The target is a plasmid pRiA4b Orf3-like domain-containing protein from Mesorhizobium. Its site is mostly loops, where acidic side chains mix with aromatic and aliphatic ones.

Target sequence: MTEPATLIFRASLRARLYRDIEVSSSSTLADLAEAICAAFGFDMDHTYGFYSKLTGKLFDSPQRFELFADIAGGGFRSVKGTRVTTAFQKVGSAMTFLYDYGDEWRFRAEVIGTGQALPEANYPRIVGKIGRAPPQCPDIDDE

Starting design, a 66-residue minibinder: MKYEKNGKEITQEEFEQLIVEAANGKDSPDKIIEAVKEKMKAEGLIGDYRLPYKIVDRLIKELKKQ

A model of the two together, with the target as the first chain:
């Protein structure tokens, strides 16, 4: 399959709360995780993984890509060593992005389109936005 | 045999203590993550694949409360 220059991901917490993010097809899953967190105003300060199951028991997923996968015994693919095109192979491909194993923020990440890299654009970039992002740490932000 | 240190079985409590000890004194999320990853690698710590993530994220949450 010929790889497109960019992929457009819809990262959603629910149907009416999402960000559409265009990334270079050379991006890793770690790059995508940072882009999703940034798009929702979250600091990238917890552990995370991507899981092929979209609901239910994520840890039964046939495909798992995790932050500690390069240490023995864990998930099989490191997020830093896996390109988005490996984990998401076509428009319509989707995975769960689990951010923070304590609070369990579950984003659905779906490829909704592809594109050509614009010579003067910086990637990643937000290309769509619906809904108000929740606070990552609401107690700290309340005064 | 769920938890090991250098190929030898340990308890879950011993595994958790080793993770917590690796994070001791670290003052940022990135330092906690790297210290735990390096500890697990250096001492051949193997266990339930979710547990290190849960412990690290709990410790980061506690750090942010300070």
């Amino acid at each position: 399959m010929t790889e497109p220059a960019t992929l457009i991901f819809r990262a959603s917490l629910r149907a009416r709360l999402y960000r559409d993010i265009e990334v270079s097809s050379s991006s890793t899953l770690a790059d995508l995780a940072e882009a999703i967190c940034a798009a929702f105003g979250f600091d990238m300060d917890h552990t995370y993984g991507f899981y092929s199951k979209l609901t239910g028991k994520l840890f039964d997923s046939p495909q798992r890509f995790e932050l500690f996968a390069d240490i023995a015994g864990g998930g099989f693919r490191s997020v830093k060593g896996t390109r988005v095109t490996t984990a998401f192979q076509k428009v319509g491909s989707a995975m769960t992005f689990l951010y923070d194993y304590g609070d369990e923020w579950r984003f659905r990440a779906e490829v909704i389109g592809t594109g050509q890299a614009l010579p003067e654009a910086n990637y990643p970039r937000i290309v769509g936005k619906i809904g108000r992002a929740p606070p990552q740490c609401p107690d700290i932000d309340d005064e | 045999m769920k938890y090991e240190k250098n190929g030898k079985e340990i308890t879950q409590e011993e595994f958790e203590q080793l993770i917590v000890e690796a994070a001791n004194g670290k003052d940022s999320p990135d330092k906690i993550i790297e210290a735990v990853k390096e500890k697990m690698k250096a001492e051949g710590l193997i266990g339930d694949y979710r547990l290190p993530y849960k412990i690290v994220d709990r410790l980061i949450k506690e750090l942010k409360k300070q």

All structures here are modelled, so every effect on binding is a prediction, not a measurement. Each mutant is made from the incumbent, the best binder so far, and compared with it.

The first mutant is Met40Val + Asp57Leu + Ile60Thr + Lys64Leu. On binder helix 2, Met40 touches target Ile71. On helix 3, Asp57 hydrogen-bonds to target Thr47 and Tyr101, Ile60 meets target Asp45 and His46, and Lys64 pairs with that aspartate. Predicted binding deteriorates sharply, and no reliable pose emerges. Lost polar contacts may be responsible, though no mutation is isolated.

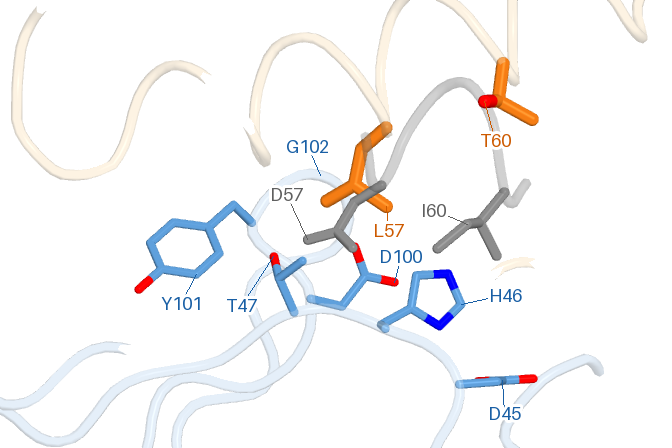
Asp57Leu + Ile60Thr overlaid on the earlier pose, with old side chains gray, new ones orange, and target residues including Asp45, His46 and Thr47 blue. Dashes in these pictures mark polar contacts in a single prediction; the description keeps to bonds found in a majority of the models.

Pro29Arg + Ile33Leu + Tyr49Val + Tyr53Lys spans both interface helices. On helix 2, Pro29 touches target Asp45, and Ile33 target Thr47 and Phe68. On helix 3, Tyr49 meets target Phe59, while Tyr53 lies among target Thr47, Glu66, Phe68 and Tyr101. The set is predicted to make the design bind far worse. Its placement becomes uncertain, plausibly through lost aromatic packing.

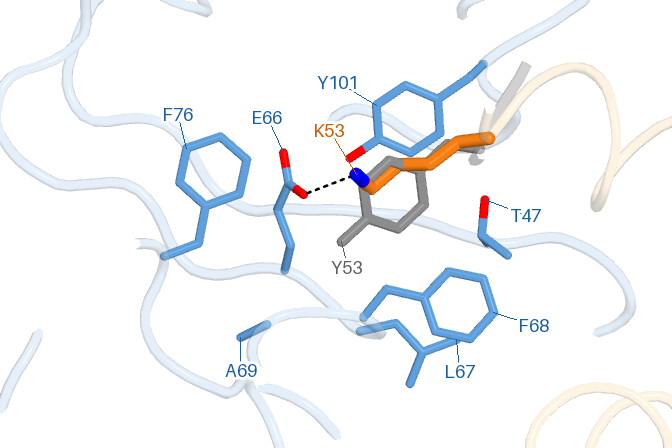
Tyr53Lys with target Thr47, Glu66, Phe68 and Tyr101.

In Glu34Pro + Ile46Val + Asp57Leu + Lys61Arg, Glu34 has no lasting partner, loop residue Ile46 grazes target Ala72, Asp57 bonds to target Thr47 and Tyr101, and Lys61 pairs with target Asp103. Computed affinity turns out much lower, with no dependable complex. Leucine cannot make aspartate's side-chain hydrogen bonds, and proline may also distort helix 2.

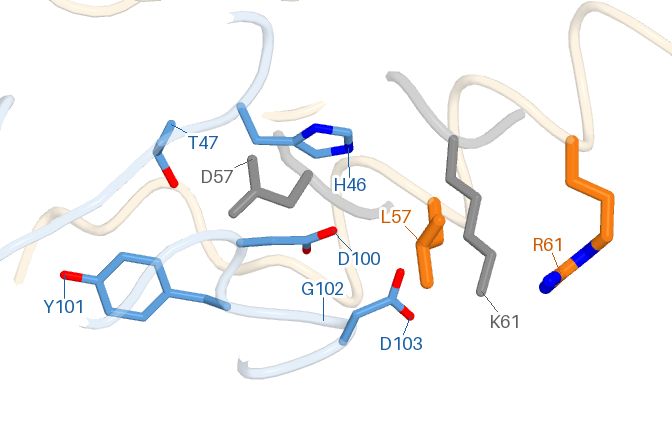
Asp57Leu + Lys61Arg overlaid on the earlier pose, with target Thr47, Asp100 and Asp103.

Met40Gln + Lys61Arg alters the residues facing target Ile71 and Asp103. Modelled binding deteriorates. Yet Gln40 still meets target Ile71, Arg61 forms salt bridges with target Asp100 and Asp103, and Asp57 gains a hydrogen bond to target His46. These contacts do not explain the decline.

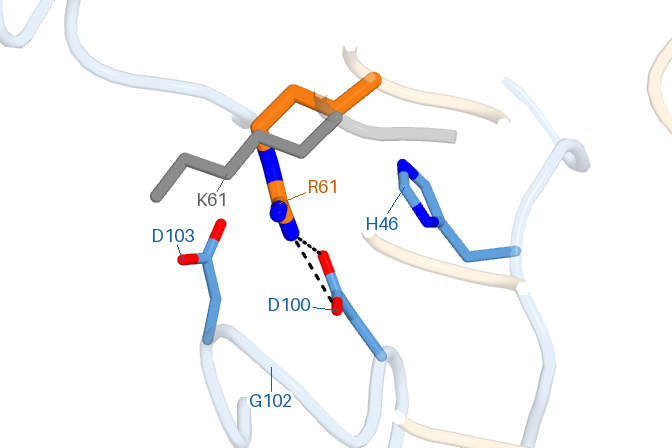
Lys61Arg with target His46, Asp100 and Asp103.

Ile46Leu + Asp57Tyr changes the loop residue near target Ala72 and the aspartate bonded to the target backbone at Thr47 and Tyr101. The pair is expected to make the design bind much worse. No trustworthy pose results, perhaps because a bulky ring cannot reproduce the bonds that a short carboxylate makes to the backbone.

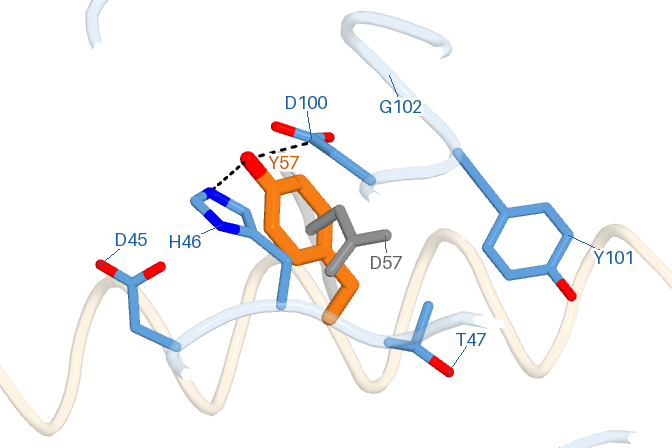
Asp57Tyr with target His46, Thr47 and Tyr101.

Tyr49Val + Tyr53Phe replaces tyrosines that hydrogen-bond to the target backbone at Phe59 and Phe68, respectively. Predicted affinity turns out lower. Phe53 keeps the ring packing but, lacking a hydroxyl, loses the bond, while Val49 only brushes target Glu66 and Phe76. Either change could account for the cost.

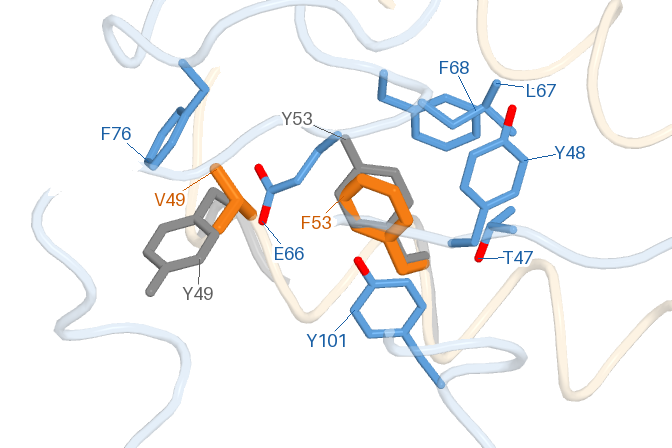
Tyr49Val + Tyr53Phe with target Glu66, Phe68 and Phe76.

In Lys37Tyr + Arg50Glu, the helix 2 lysine lies against target Phe68 and Ile71 and pairs with target Asp70, while the helix 3 arginine rests on target Phe59. Predicted binding improves greatly, and this mutant becomes the incumbent. Tyr37 packs against the lysine's former partners and hydrogen-bonds to target Asp70, and Glu50 stays on target Phe59. Asp57 gains a bond to target His46, while Pro52 and Val56 leave target Phe68. A ring may cover this hydrophobic patch better while keeping a polar link, but the effects of the two mutations cannot be separated.

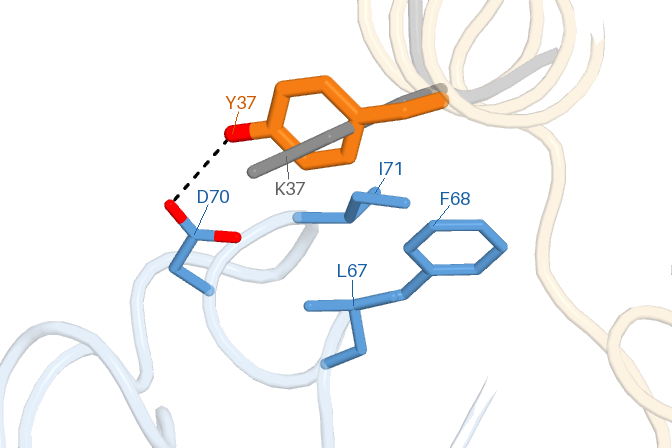
Lys37Tyr with target Phe68, Asp70 and Ile71.

Tyr49Glu + Glu50Phe changes neighbours that both touch target Phe59, with Tyr49 now also meeting target Arg64. The mutations are predicted to make the design bind worse. Glu49 stays on target Phe59, and Phe50 reaches target Tyr51, Leu58, Phe59, Leu98 and Tyr101. Why this broader packing fails to help is unclear.

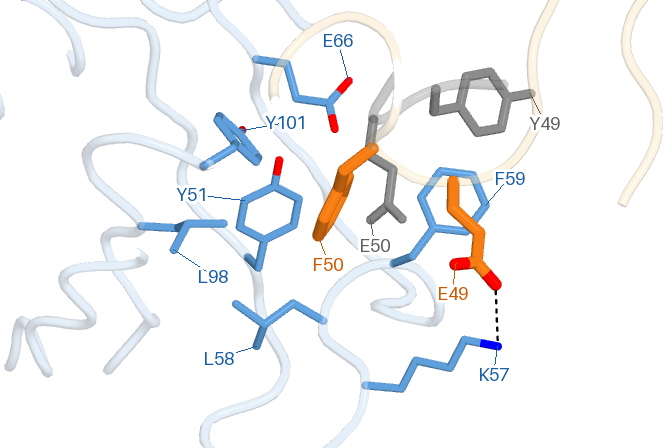
Tyr49Glu + Glu50Phe with target Tyr51, Leu58, Phe59 and Leu98.

In Pro29Met + Ile33Val + Tyr37Lys + Tyr49Phe, Pro29 and Ile33 cover target Asp45 to Thr47, Tyr37 bonds to target Asp70, and Tyr49 meets target Phe59 and Arg64. Computed affinity turns out far lower. Met29 and Phe49 keep their partners, but Lys37 returns to its salt bridge and Val33 scarcely reaches target Thr47 and Phe68. Looser packing at 33 and the lost ring at 37 are plausible causes.

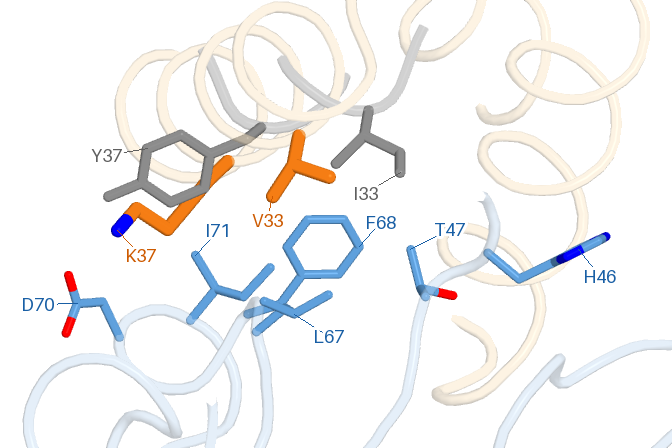
Ile33Val + Tyr37Lys with target Thr47, Phe68 and Asp70.

Pro29Leu + Ile33Leu + Ile60Tyr + Lys64Arg alters the cluster over target Asp45, His46 and Thr47, where Lys64 supplies a salt bridge and a hydrogen bond. Modelled binding deteriorates severely, leaving no credible arrangement. Side chains of a different size or branching may fit this target loop poorly.

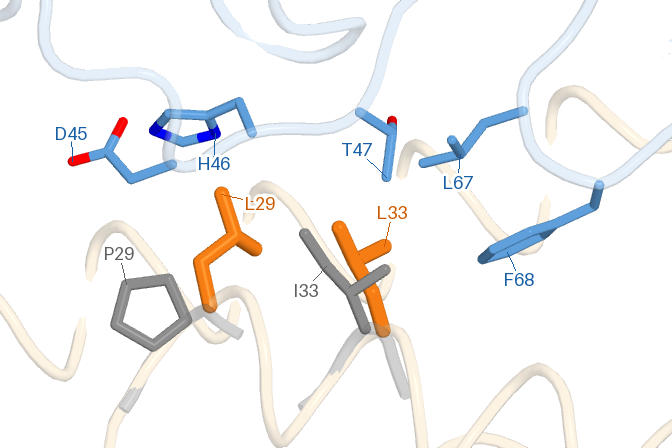
Pro29Leu + Ile33Leu overlaid on the earlier pose, with target Asp45, His46 and Thr47.

Tyr49Lys + Glu50Arg + Ile60Leu + Lys64Ala runs along helix 3, from the pair on target Phe59 to the pair on target His46. It is expected to make the design bind far worse. Arg50 and Leu60 retain packing, but Lys49 and Ala64 have no lasting partners, and Tyr37 loses target Asp70. These losses, including the salt bridge from Lys64 to target Asp45, probably add up.

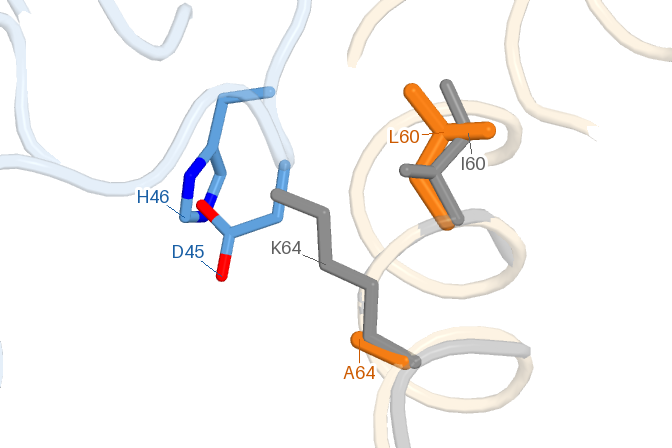
Ile60Leu + Lys64Ala with target Asp45 and His46, the old binder overlaid on the new pose.

In Met40Phe + Tyr53Lys + Asp57Asn + Lys64Glu, Met40 and Tyr53 both lie against target Phe68, Asp57 bonds to target His46, Thr47 and Tyr101, and Lys64 pairs with target Asp45. Predicted affinity turns out much lower, and the binder finds no convincing position. Losing the central ring, altering the hydrogen bonds at 57 and placing an acid beside target Asp45 could each contribute.

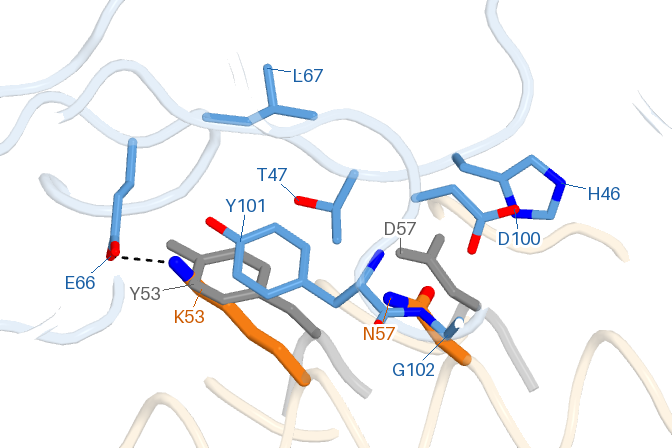
Tyr53Lys + Asp57Asn with target His46, Thr47, Glu66 and Tyr101.

Asp57Asn + Lys61Arg changes the hydrogen-bonding aspartate, which sits near the like charge of target Asp100, and the lysine paired with target Asp103 and Asp139. Computed binding deteriorates sharply, with no reliable pose. Arg61 still allows a defined complex alongside Met40Gln, so Asn57 is the likelier cause. An amide swaps one acceptor oxygen for a donor, and this site may need both oxygens.

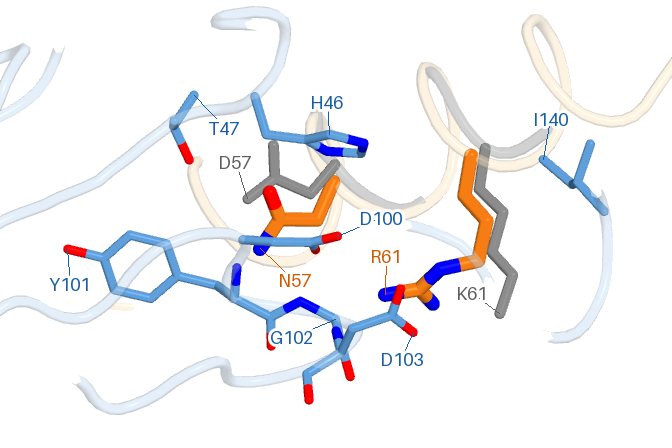
Asp57Asn + Lys61Arg overlaid on the earlier pose, with target His46, Thr47, Asp100 and Asp103.

In Pro29Ser + Ile33Arg + Lys54Arg + Lys65Arg, Pro29 touches target Asp45, Ile33 meets target His46, Thr47 and Phe68, Lys54 grazes target Tyr101, and Lys65 is free. The set is predicted to make the design bind much worse. Arg54 and Arg65 reach target Tyr101 and Ile140, respectively. Arg33 hydrogen-bonds to target Thr47 but leaves target Phe68, as does Met40, and Tyr37 loses target Asp70. A poor fit at 33 may disturb how helix 2 sits.

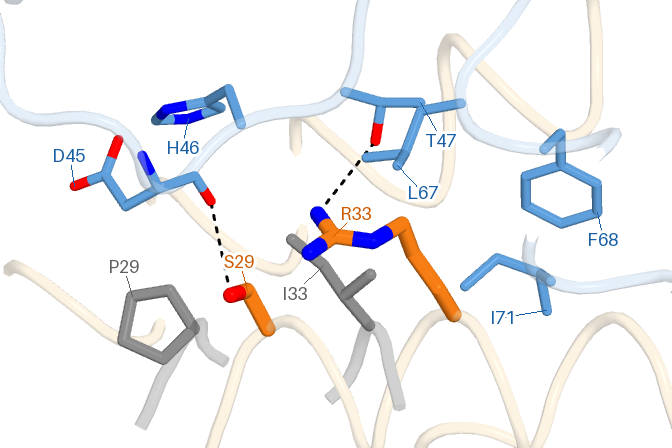
Pro29Ser + Ile33Arg with target Asp45, Thr47, Leu67, Phe68 and Ile71.

In Lys26Met + Tyr49Pro + Leu51Ser + Pro52Ala, only Tyr49 has regular partners, target Phe59 and Arg64. Lys26 lies in a loop and the rest on helix 3. Modelled affinity turns out essentially unchanged, and the incumbent stays. None of the new residues holds a contact with the target, which suggests that the packing at 49 is dispensable in this combination.

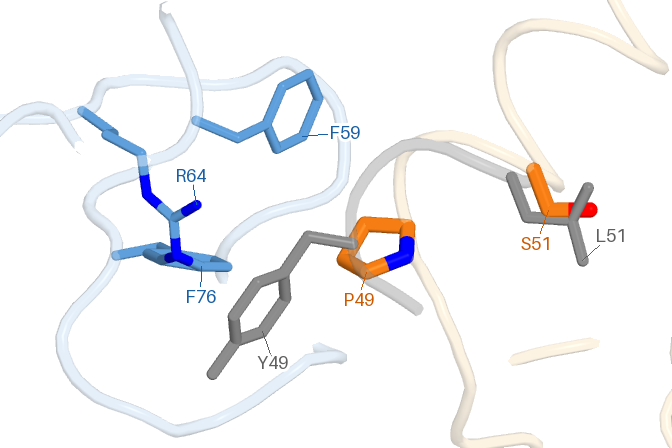
Tyr49Pro + Leu51Ser with target Phe59, Arg64 and Phe76.

Gln12Lys + Asp30Val + Pro52Ala + Val56Ile involves all three helices. Gln12 and Pro52 have no lasting partners, Asp30 grazes target Met44, and Val56 rests on target Thr47. Predicted binding improves, and this mutant becomes the incumbent. Ile56 reaches target Phe68 as well as Thr47, while the other new residues stay off the target. Tyr49 shifts to target Phe68 and Ile71, Met40 leaves that isoleucine, and Tyr53 gains a hydrogen bond to target Glu66. The extra methyl group at 56 may fill a gap, though indirect effects of the other mutations cannot be excluded.

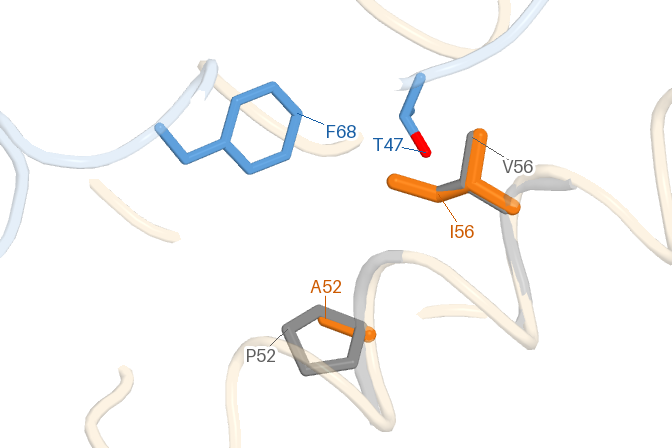
Pro52Ala + Val56Ile with target Thr47 and Phe68.

Ile33Tyr + Ile46Val replaces the isoleucine against target His46, Thr47 and Phe68, and a loop isoleucine that now has no regular partner. The pair is expected to make the design bind far worse. Tyr33 only brushes target Thr47 and Phe68, and Val46 remains free. The ring probably cannot match isoleucine's fit, although the loop change may also matter.

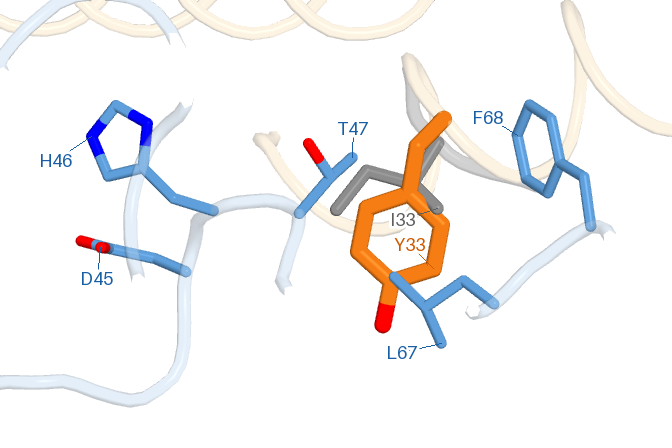
Ile33Tyr with target His46, Thr47 and Phe68.

In Tyr49Trp + Tyr53Leu + Lys61Arg + Lys64Tyr, Tyr49 covers target Phe68 and Ile71, Tyr53 bonds to target Glu66 and Phe68, and the lysines pair with target Asp103, Asp139 and Asp45. Computed affinity turns out far lower, with no dependable complex. Removing the ring and hydroxyl at 53 together with the charge at 64 is a plausible cause.

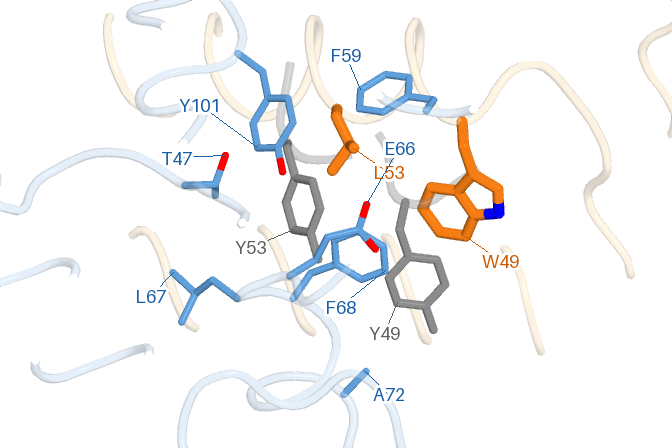
Tyr49Trp + Tyr53Leu with target Thr47, Phe59, Glu66, Phe68 and Tyr101.

The best design overall carries Lys37Tyr + Arg50Glu and Gln12Lys + Asp30Val + Pro52Ala + Val56Ile. It is predicted to bind far better than the starting design, and its interface is modelled with confidence.

Final design: MKYEKNGKEITKEEFEQLIVEAANGKDSPVKIIEAVYEKMKAEGLIGDYELAYKIIDRLIKELKKQ

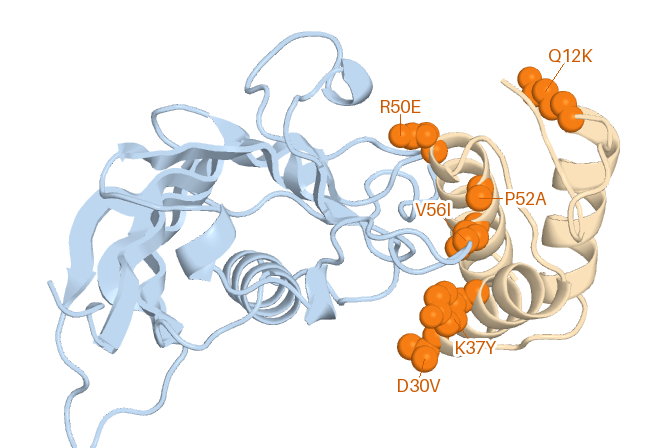
The whole final complex, with the target pale blue, the binder pale orange, and side chains that differ from the start as orange spheres.

The predictions favor a binder whose helices 2 and 3 close around target Thr47 and Phe68, though every preference is inferred from combined mutations. At the centre they favor aspartate at 57, bonded to target His46, Thr47 and Tyr101, and tyrosine at 53, supplying both a ring and a hydroxyl. Around these they favor isoleucines at 33 and 56, methionine at 40, and a tyrosine at 37 that covers target Phe68 and Ile71 while bonding to target Asp70. At the rim, Pro29 and Ile60 rest on target Asp45 and His46, lysines at 61 and 64 meet the target's aspartates, and Glu50 pairs with target Arg64. Position 49 appears more tolerant. The predictions argue against replacing Asp57, even with asparagine, reshaping the side chain at 33, giving up tyrosine at 37 or 53, and removing the positive charge at 64.